Scientist: The target is a flavodoxin domain-containing protein from Eubacteriales.

Target sequence: MKTVIIYGSCYGTSERYARELARQTGAELHAAKDLRDLTGCGLAVHIGGLYAGGLAGLRQTLRLLPPDCWLMAVTVGLADPALPENVRNIRASLDRQIPPDVRERTLFYHLRGGIRYDRLSLRHRVMMGMLRQTLLRRPAASLTEEDRLLLETYGKEVDFTDLSALEPIAGVILSPKRP

Starting minibinder: MSDESKSLMIDLAKNINQALSLFKEGEIDKEMAQNLADFLFSSYIKAFEAIGDTSDEVKNGVQFLRDKVKRVLSSH

Colleague: Every structure and outcome here is a computed prediction, with nothing measured in a lab.

Scientist: Do D11K, M32E and N35D together compromise binding relative to the starting design?

Colleague: Yes, predicted binding falls, and the binder's placement becomes uncertain. Its Asp11 had paired with target Arg137, and its Met32 had rested against target Tyr51 and Met127. Reversing one charge and putting another on a hydrophobic surface could both hurt.

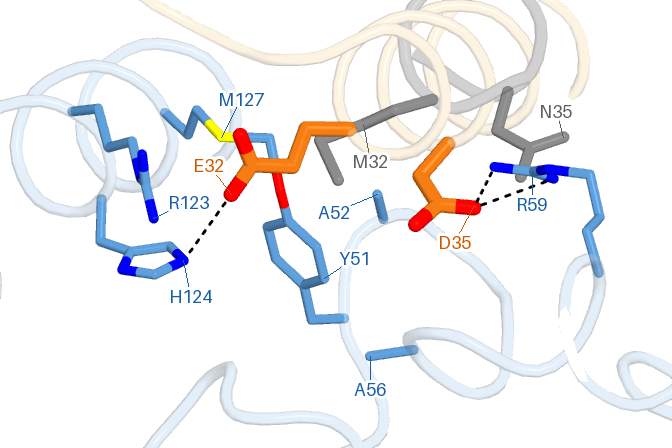
M32E and N35D near target Tyr51, Ala52 and Met127, with old side chains gray, new ones orange and target residues blue. In every panel, a dashed line is a polar contact in that particular model; the text counts only contacts that most of the models share.

Scientist: I only have budget for designs that improve binding. Does F39M with Y44N and A47M qualify?

Colleague: It doesn't; predicted binding plunges, with no reliable pose. On the binder's second helix, Phe39 had nestled among target Ala52, Leu131, Thr134 and Leu135, while Tyr44 covered Thr134 and Arg137. Removing both rings probably sacrifices packing.

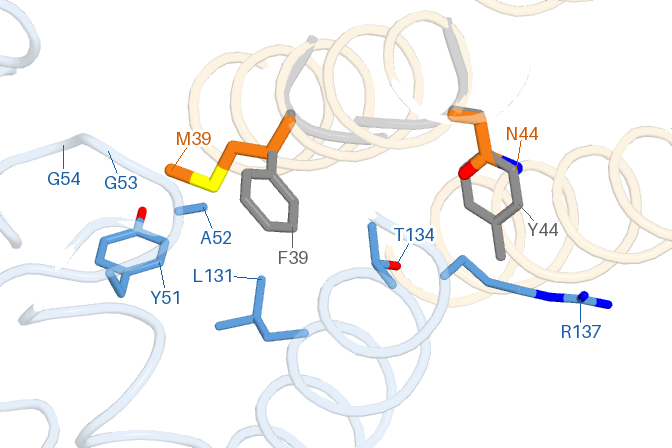
F39M and Y44N overlaid on the earlier pose, near target Leu131, Thr134 and Arg137.

Scientist: Does D38N do anything to binding at all?

Colleague: Not really, it's predicted to be neutral. Neither side chain keeps a lasting contact with the target, so the starting design remains the incumbent.

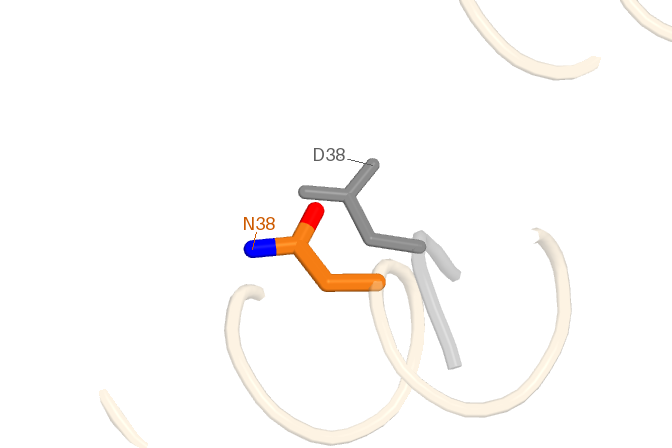
D38N, with no target residue near enough to draw.

Scientist: Does L22F compromise binding?

Colleague: No, it's a predicted improvement and becomes the incumbent. On the binder's first helix, Leu22 only grazed target Val126, Met127 and Met130. The larger ring presses against these and Arg123, apparently filling spare room. Binder Glu31 also gains a hydrogen bond to target Gly57's backbone.

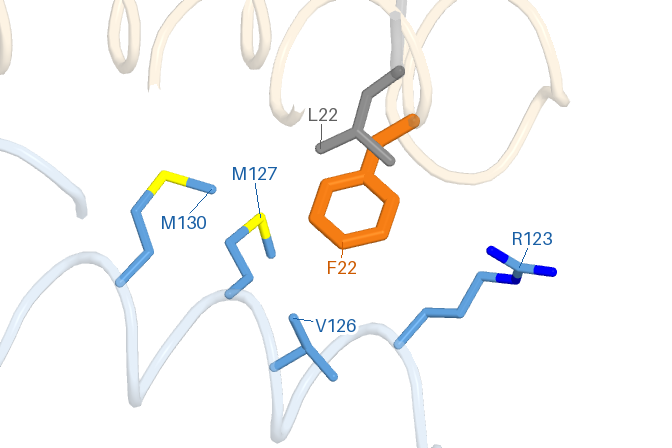
L22F beside target Arg123, Val126, Met127 and Met130.

Scientist: Does E27D with I28F and E31L earn a place in my budget?

Colleague: No, predicted binding drops sharply. The binder shifts, trading its loop's Glu27 salt bridge with target Arg123 for a backbone hydrogen bond. Its Phe28 meets Arg123, whereas Ile28 lay against target Met127. Leucine also cannot replace binder Glu31's hydrogen bonds to the target backbone from Gly57 to Arg59.

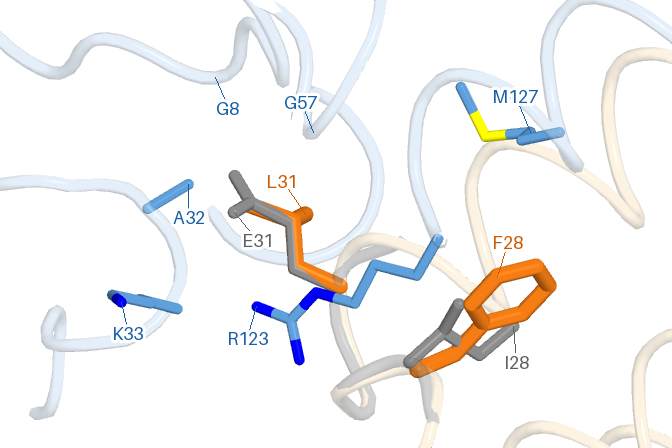
E31L and I28F, with the old binder overlaid on the new pose, near target Lys33, Gly57 and Arg123.

Scientist: Do N15Q, N35M, D38N and Y44E together have any effect?

Colleague: Yes, they greatly weaken predicted binding. Binder Met35 reaches target Tyr51 and Gly54, and binder Glu44 forms a salt bridge with target Arg137. But the binder's Ser7 and Leu8 lose that arginine, and its Gln15 only brushes target Met130, where Asn15 had packed. Those losses may outweigh the gains.

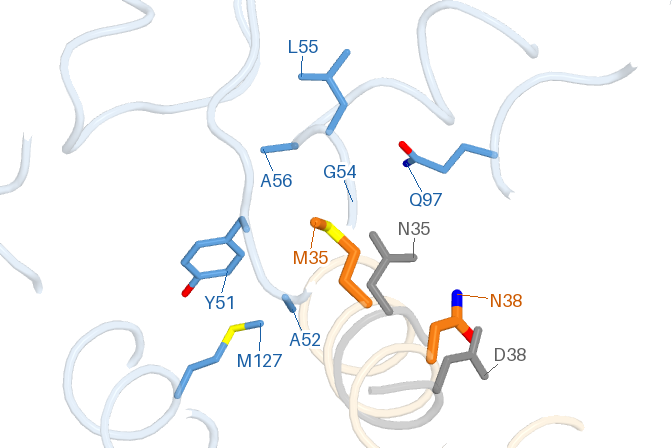
N35M and D38N near target Tyr51, Ala52 and Gly54.

Scientist: Do N15D, Q18E, F22Q and E27D compromise binding?

Colleague: Yes, severely in the prediction, which cannot settle on an arrangement. Binder Asn15, Gln18 and Phe22 all leaned on target Met130. Two acids and a lost ring probably suit that greasy surface poorly.

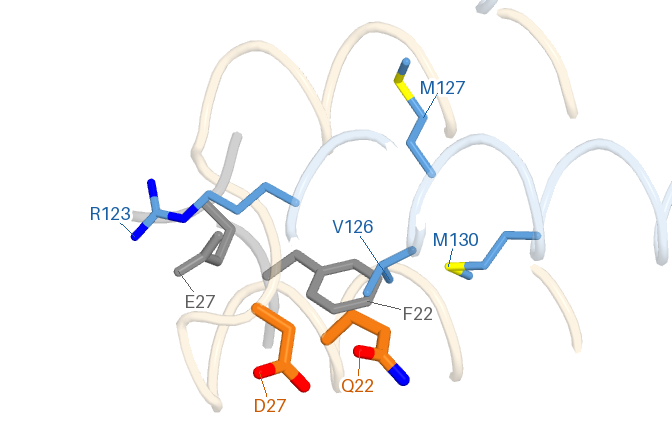
F22Q and E27D near target Arg123, Val126, Met127 and Met130.

Scientist: Would L36S qualify as an improvement?

Colleague: It wouldn't; predicted binding falls steeply, leaving no trustworthy pose. Binder Leu36 packs against target Met127 and Met130. In this design, a small polar serine presumably leaves too little hydrophobic cover.

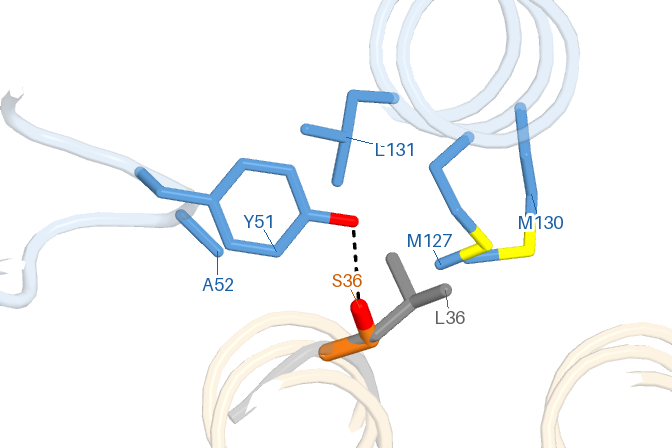
L36S near target Met127, Met130 and Leu131.

Scientist: Do S7Q, E31L and N35I change binding at all?

Colleague: Yes, it's predicted to be much weaker. Binder Ile35 finds target Tyr51 and Ala56, but binder Gln7 lacks serine's hydrogen bond to target Arg137. Both designs with E31L lose the bonds to the target backbone and shift position, suggesting binder Glu31 is an anchor.

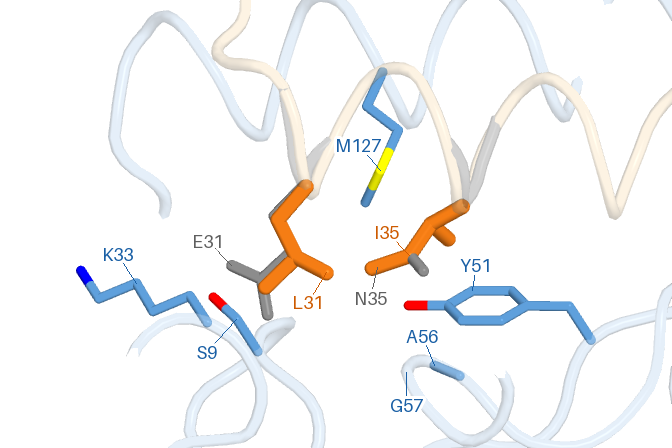
E31L and N35I, with the old binder overlaid on the new pose, near target Lys33, Tyr51 and Ala56.

Scientist: Does M32E alone compromise binding?

Colleague: Yes, predicted binding declines. The methionine's packing against target Tyr51 and Met127 gives way to a glancing touch on His124. That patch seems to prefer a nonpolar partner.

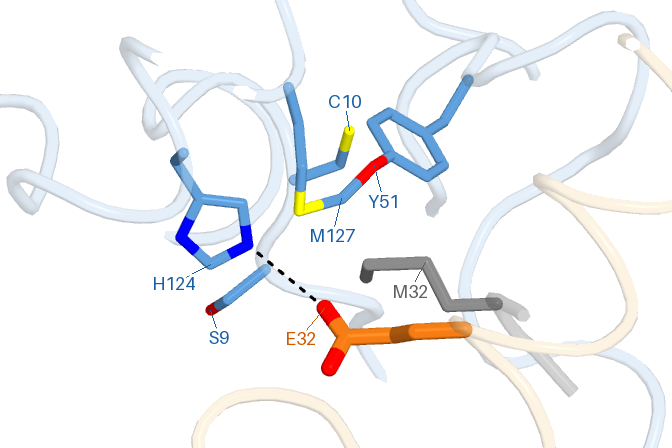
M32E near target Tyr51, His124 and Met127.

Scientist: Is Q18S worth my budget?

Colleague: No, predicted binding goes down. Serine seems too short to lie against target Met130 as glutamine did, and binder Leu40 loses that methionine too.

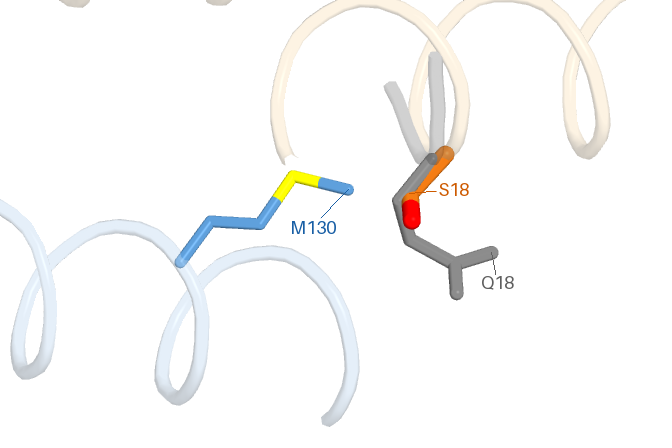
Q18S beside target Met130.

Scientist: Do F22L, E31W and F39W do anything to binding?

Colleague: Yes, they weaken it drastically in the prediction, and no dependable pose emerges. The binder gives up its helpful Phe22 and hydrogen-bonding Glu31, and tryptophan may crowd the hollow by target Leu131 and Leu135. Their individual costs can't be separated.

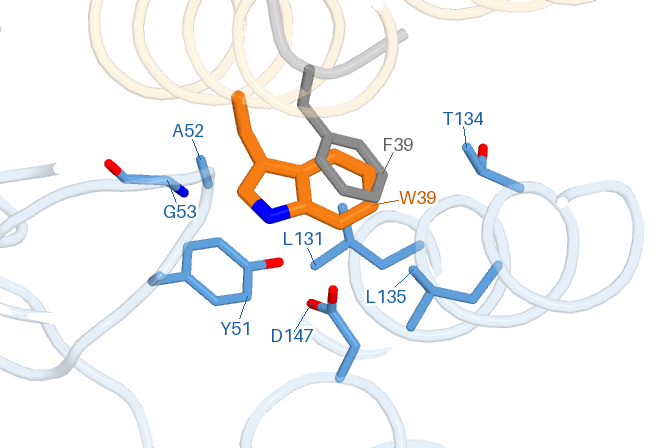
F39W near target Ala52, Leu131, Thr134 and Leu135.

Scientist: Do N35M, D38N and Y44R compromise binding?

Colleague: No, predicted binding improves, and all three enter the incumbent. Binder Met35 packs against target Tyr51 and Gly54, where asparagine hardly reached the surface. Binder Arg44 lies against target Arg137 despite their like charges, and binder Leu36 moves from target Met130 to Leu131. The earlier design with N35M and D38N had N15Q and Y44E instead, so the difference lies at those positions.

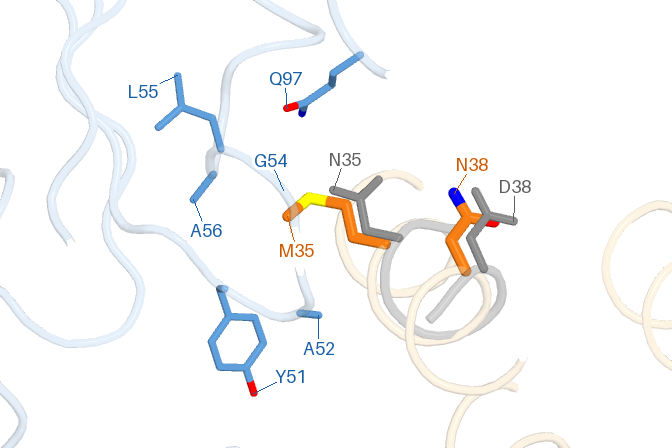
N35M and D38N near target Tyr51, Gly54 and Gln97.

Scientist: Does K46L qualify for my budget?

Colleague: It doesn't; predicted binding is far lower. Leucine removes a like-charge pairing with target Arg138, but also the lysine's packing there. Binder Phe22 loses target Met130, while binder Leu36 and Leu40 regain it. These contacts don't explain so large a drop.

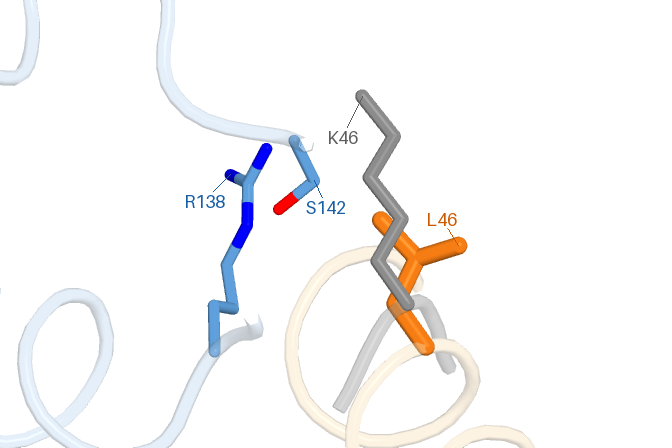
K46L near target Arg138 and Ser142.

Scientist: Does L36S have any effect on this incumbent?

Colleague: Yes, it greatly weakens predicted binding, and the docking becomes uncertain. Binder Leu36 here touches target Met127 and Leu131, hydrophobic contacts that serine probably cannot replace.

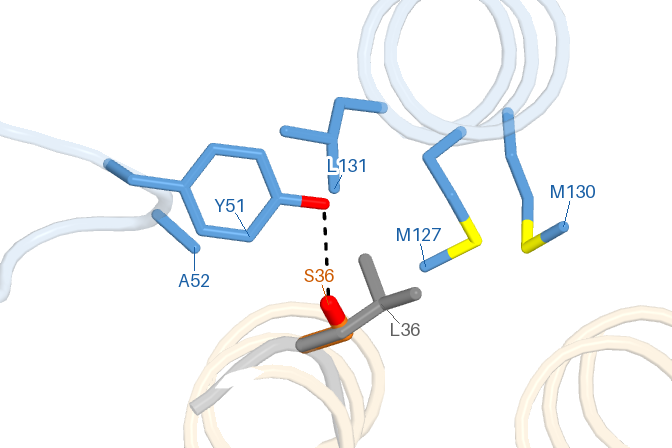
L36S near target Tyr51, Met127 and Leu131.

Scientist: Do D11E, S21E, L40F and K46L compromise binding?

Colleague: No, they're a predicted improvement, and all four carry forward. Binder Phe40 spans target Met130, Leu131 and Thr134, where leucine reached only Thr134. Binder Glu11 keeps the salt bridge to target Arg137, and binder Glu25 gains one to target Arg123. The binder's Glu21 and Leu46 contribute little contact. The added ring plausibly helps, but it isn't tested alone, and K46L by itself was harmful.

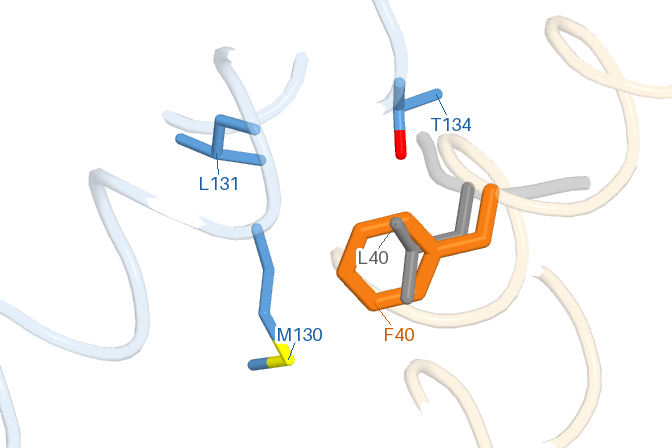
L40F beside target Met130, Leu131 and Thr134.

Scientist: Should my budget cover E4Y with N15T, E27K and A50V?

Colleague: No, predicted binding falls heavily, without a convincing pose. Binder Asn15 had hydrogen-bonded to target Gln133 and Thr134, which threonine may not reach. E27K also puts a positive charge near target Arg123. Either could contribute.

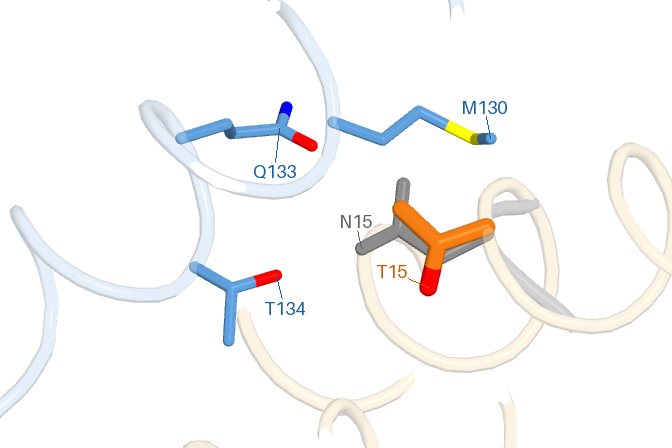
N15T overlaid on the earlier pose, near target Met130, Gln133 and Thr134.

Scientist: Does L36S do anything to binding in this background?

Colleague: Yes, it strengthens predicted binding and joins the incumbent. Leucine here touched only target Met127; serine instead hydrogen-bonds to target Tyr51, while binder Ala19 picks up Met127. Binder Phe40 now covers target Met130 and Leu131, perhaps freeing this position from the packing role it had before.

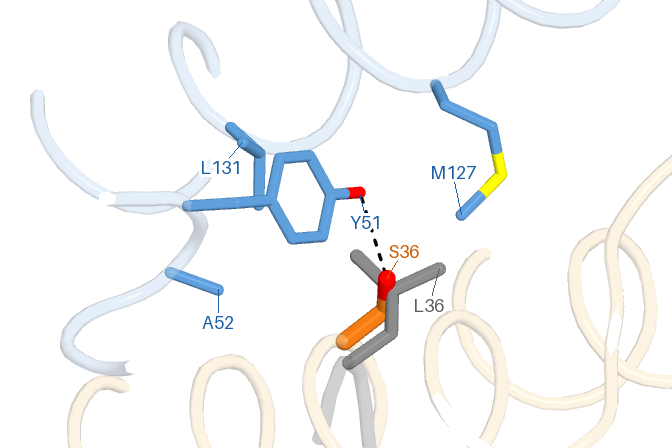
L36S near target Tyr51, Met127 and Leu131.

Scientist: Which design is best overall?

Colleague: That one, with a confidently modelled interface and predicted binding far better than at the start. It carries D11E, S21E, L22F, N35M, L36S, D38N, L40F, Y44R and K46L.

Final sequence: MSDESKSLMIELAKNINQALEFFKEGEIDKEMAQMSANFFFSSRILAFEAIGDTSDEVKNGVQFLRDKVKRVLSSH

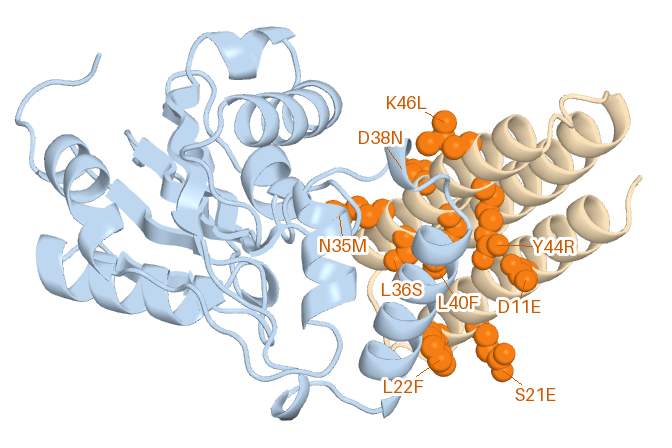
The final complex, with the target pale blue, the binder pale orange and substituted side chains as orange spheres.

Scientist: So what does this target want from a binder?

Colleague: The predictions favor hydrophobic cover along the target helix from Val126 to Leu135, supplied by binder Phe22, Phe39 and Phe40, with binder Met32 and Met35 against target Tyr51. Around that core, they favor binder Gln18 reaching target Met130, binder Asn15 bonding to target Gln133 and Thr134, and binder Glu31 gripping the target backbone around Gly57. Acids at binder positions 11 and 25 pair with target Arg137 and Arg123, although charge matching alone doesn't account for the outcomes at positions 44 and 46.

They disfavor an acid at binder position 32, a short side chain at 18, and combinations that remove the aromatic rings or Glu31. At binder position 36, they favor leucine until neighboring residues cover the hydrophobic patch, and only then a serine bonding to target Tyr51.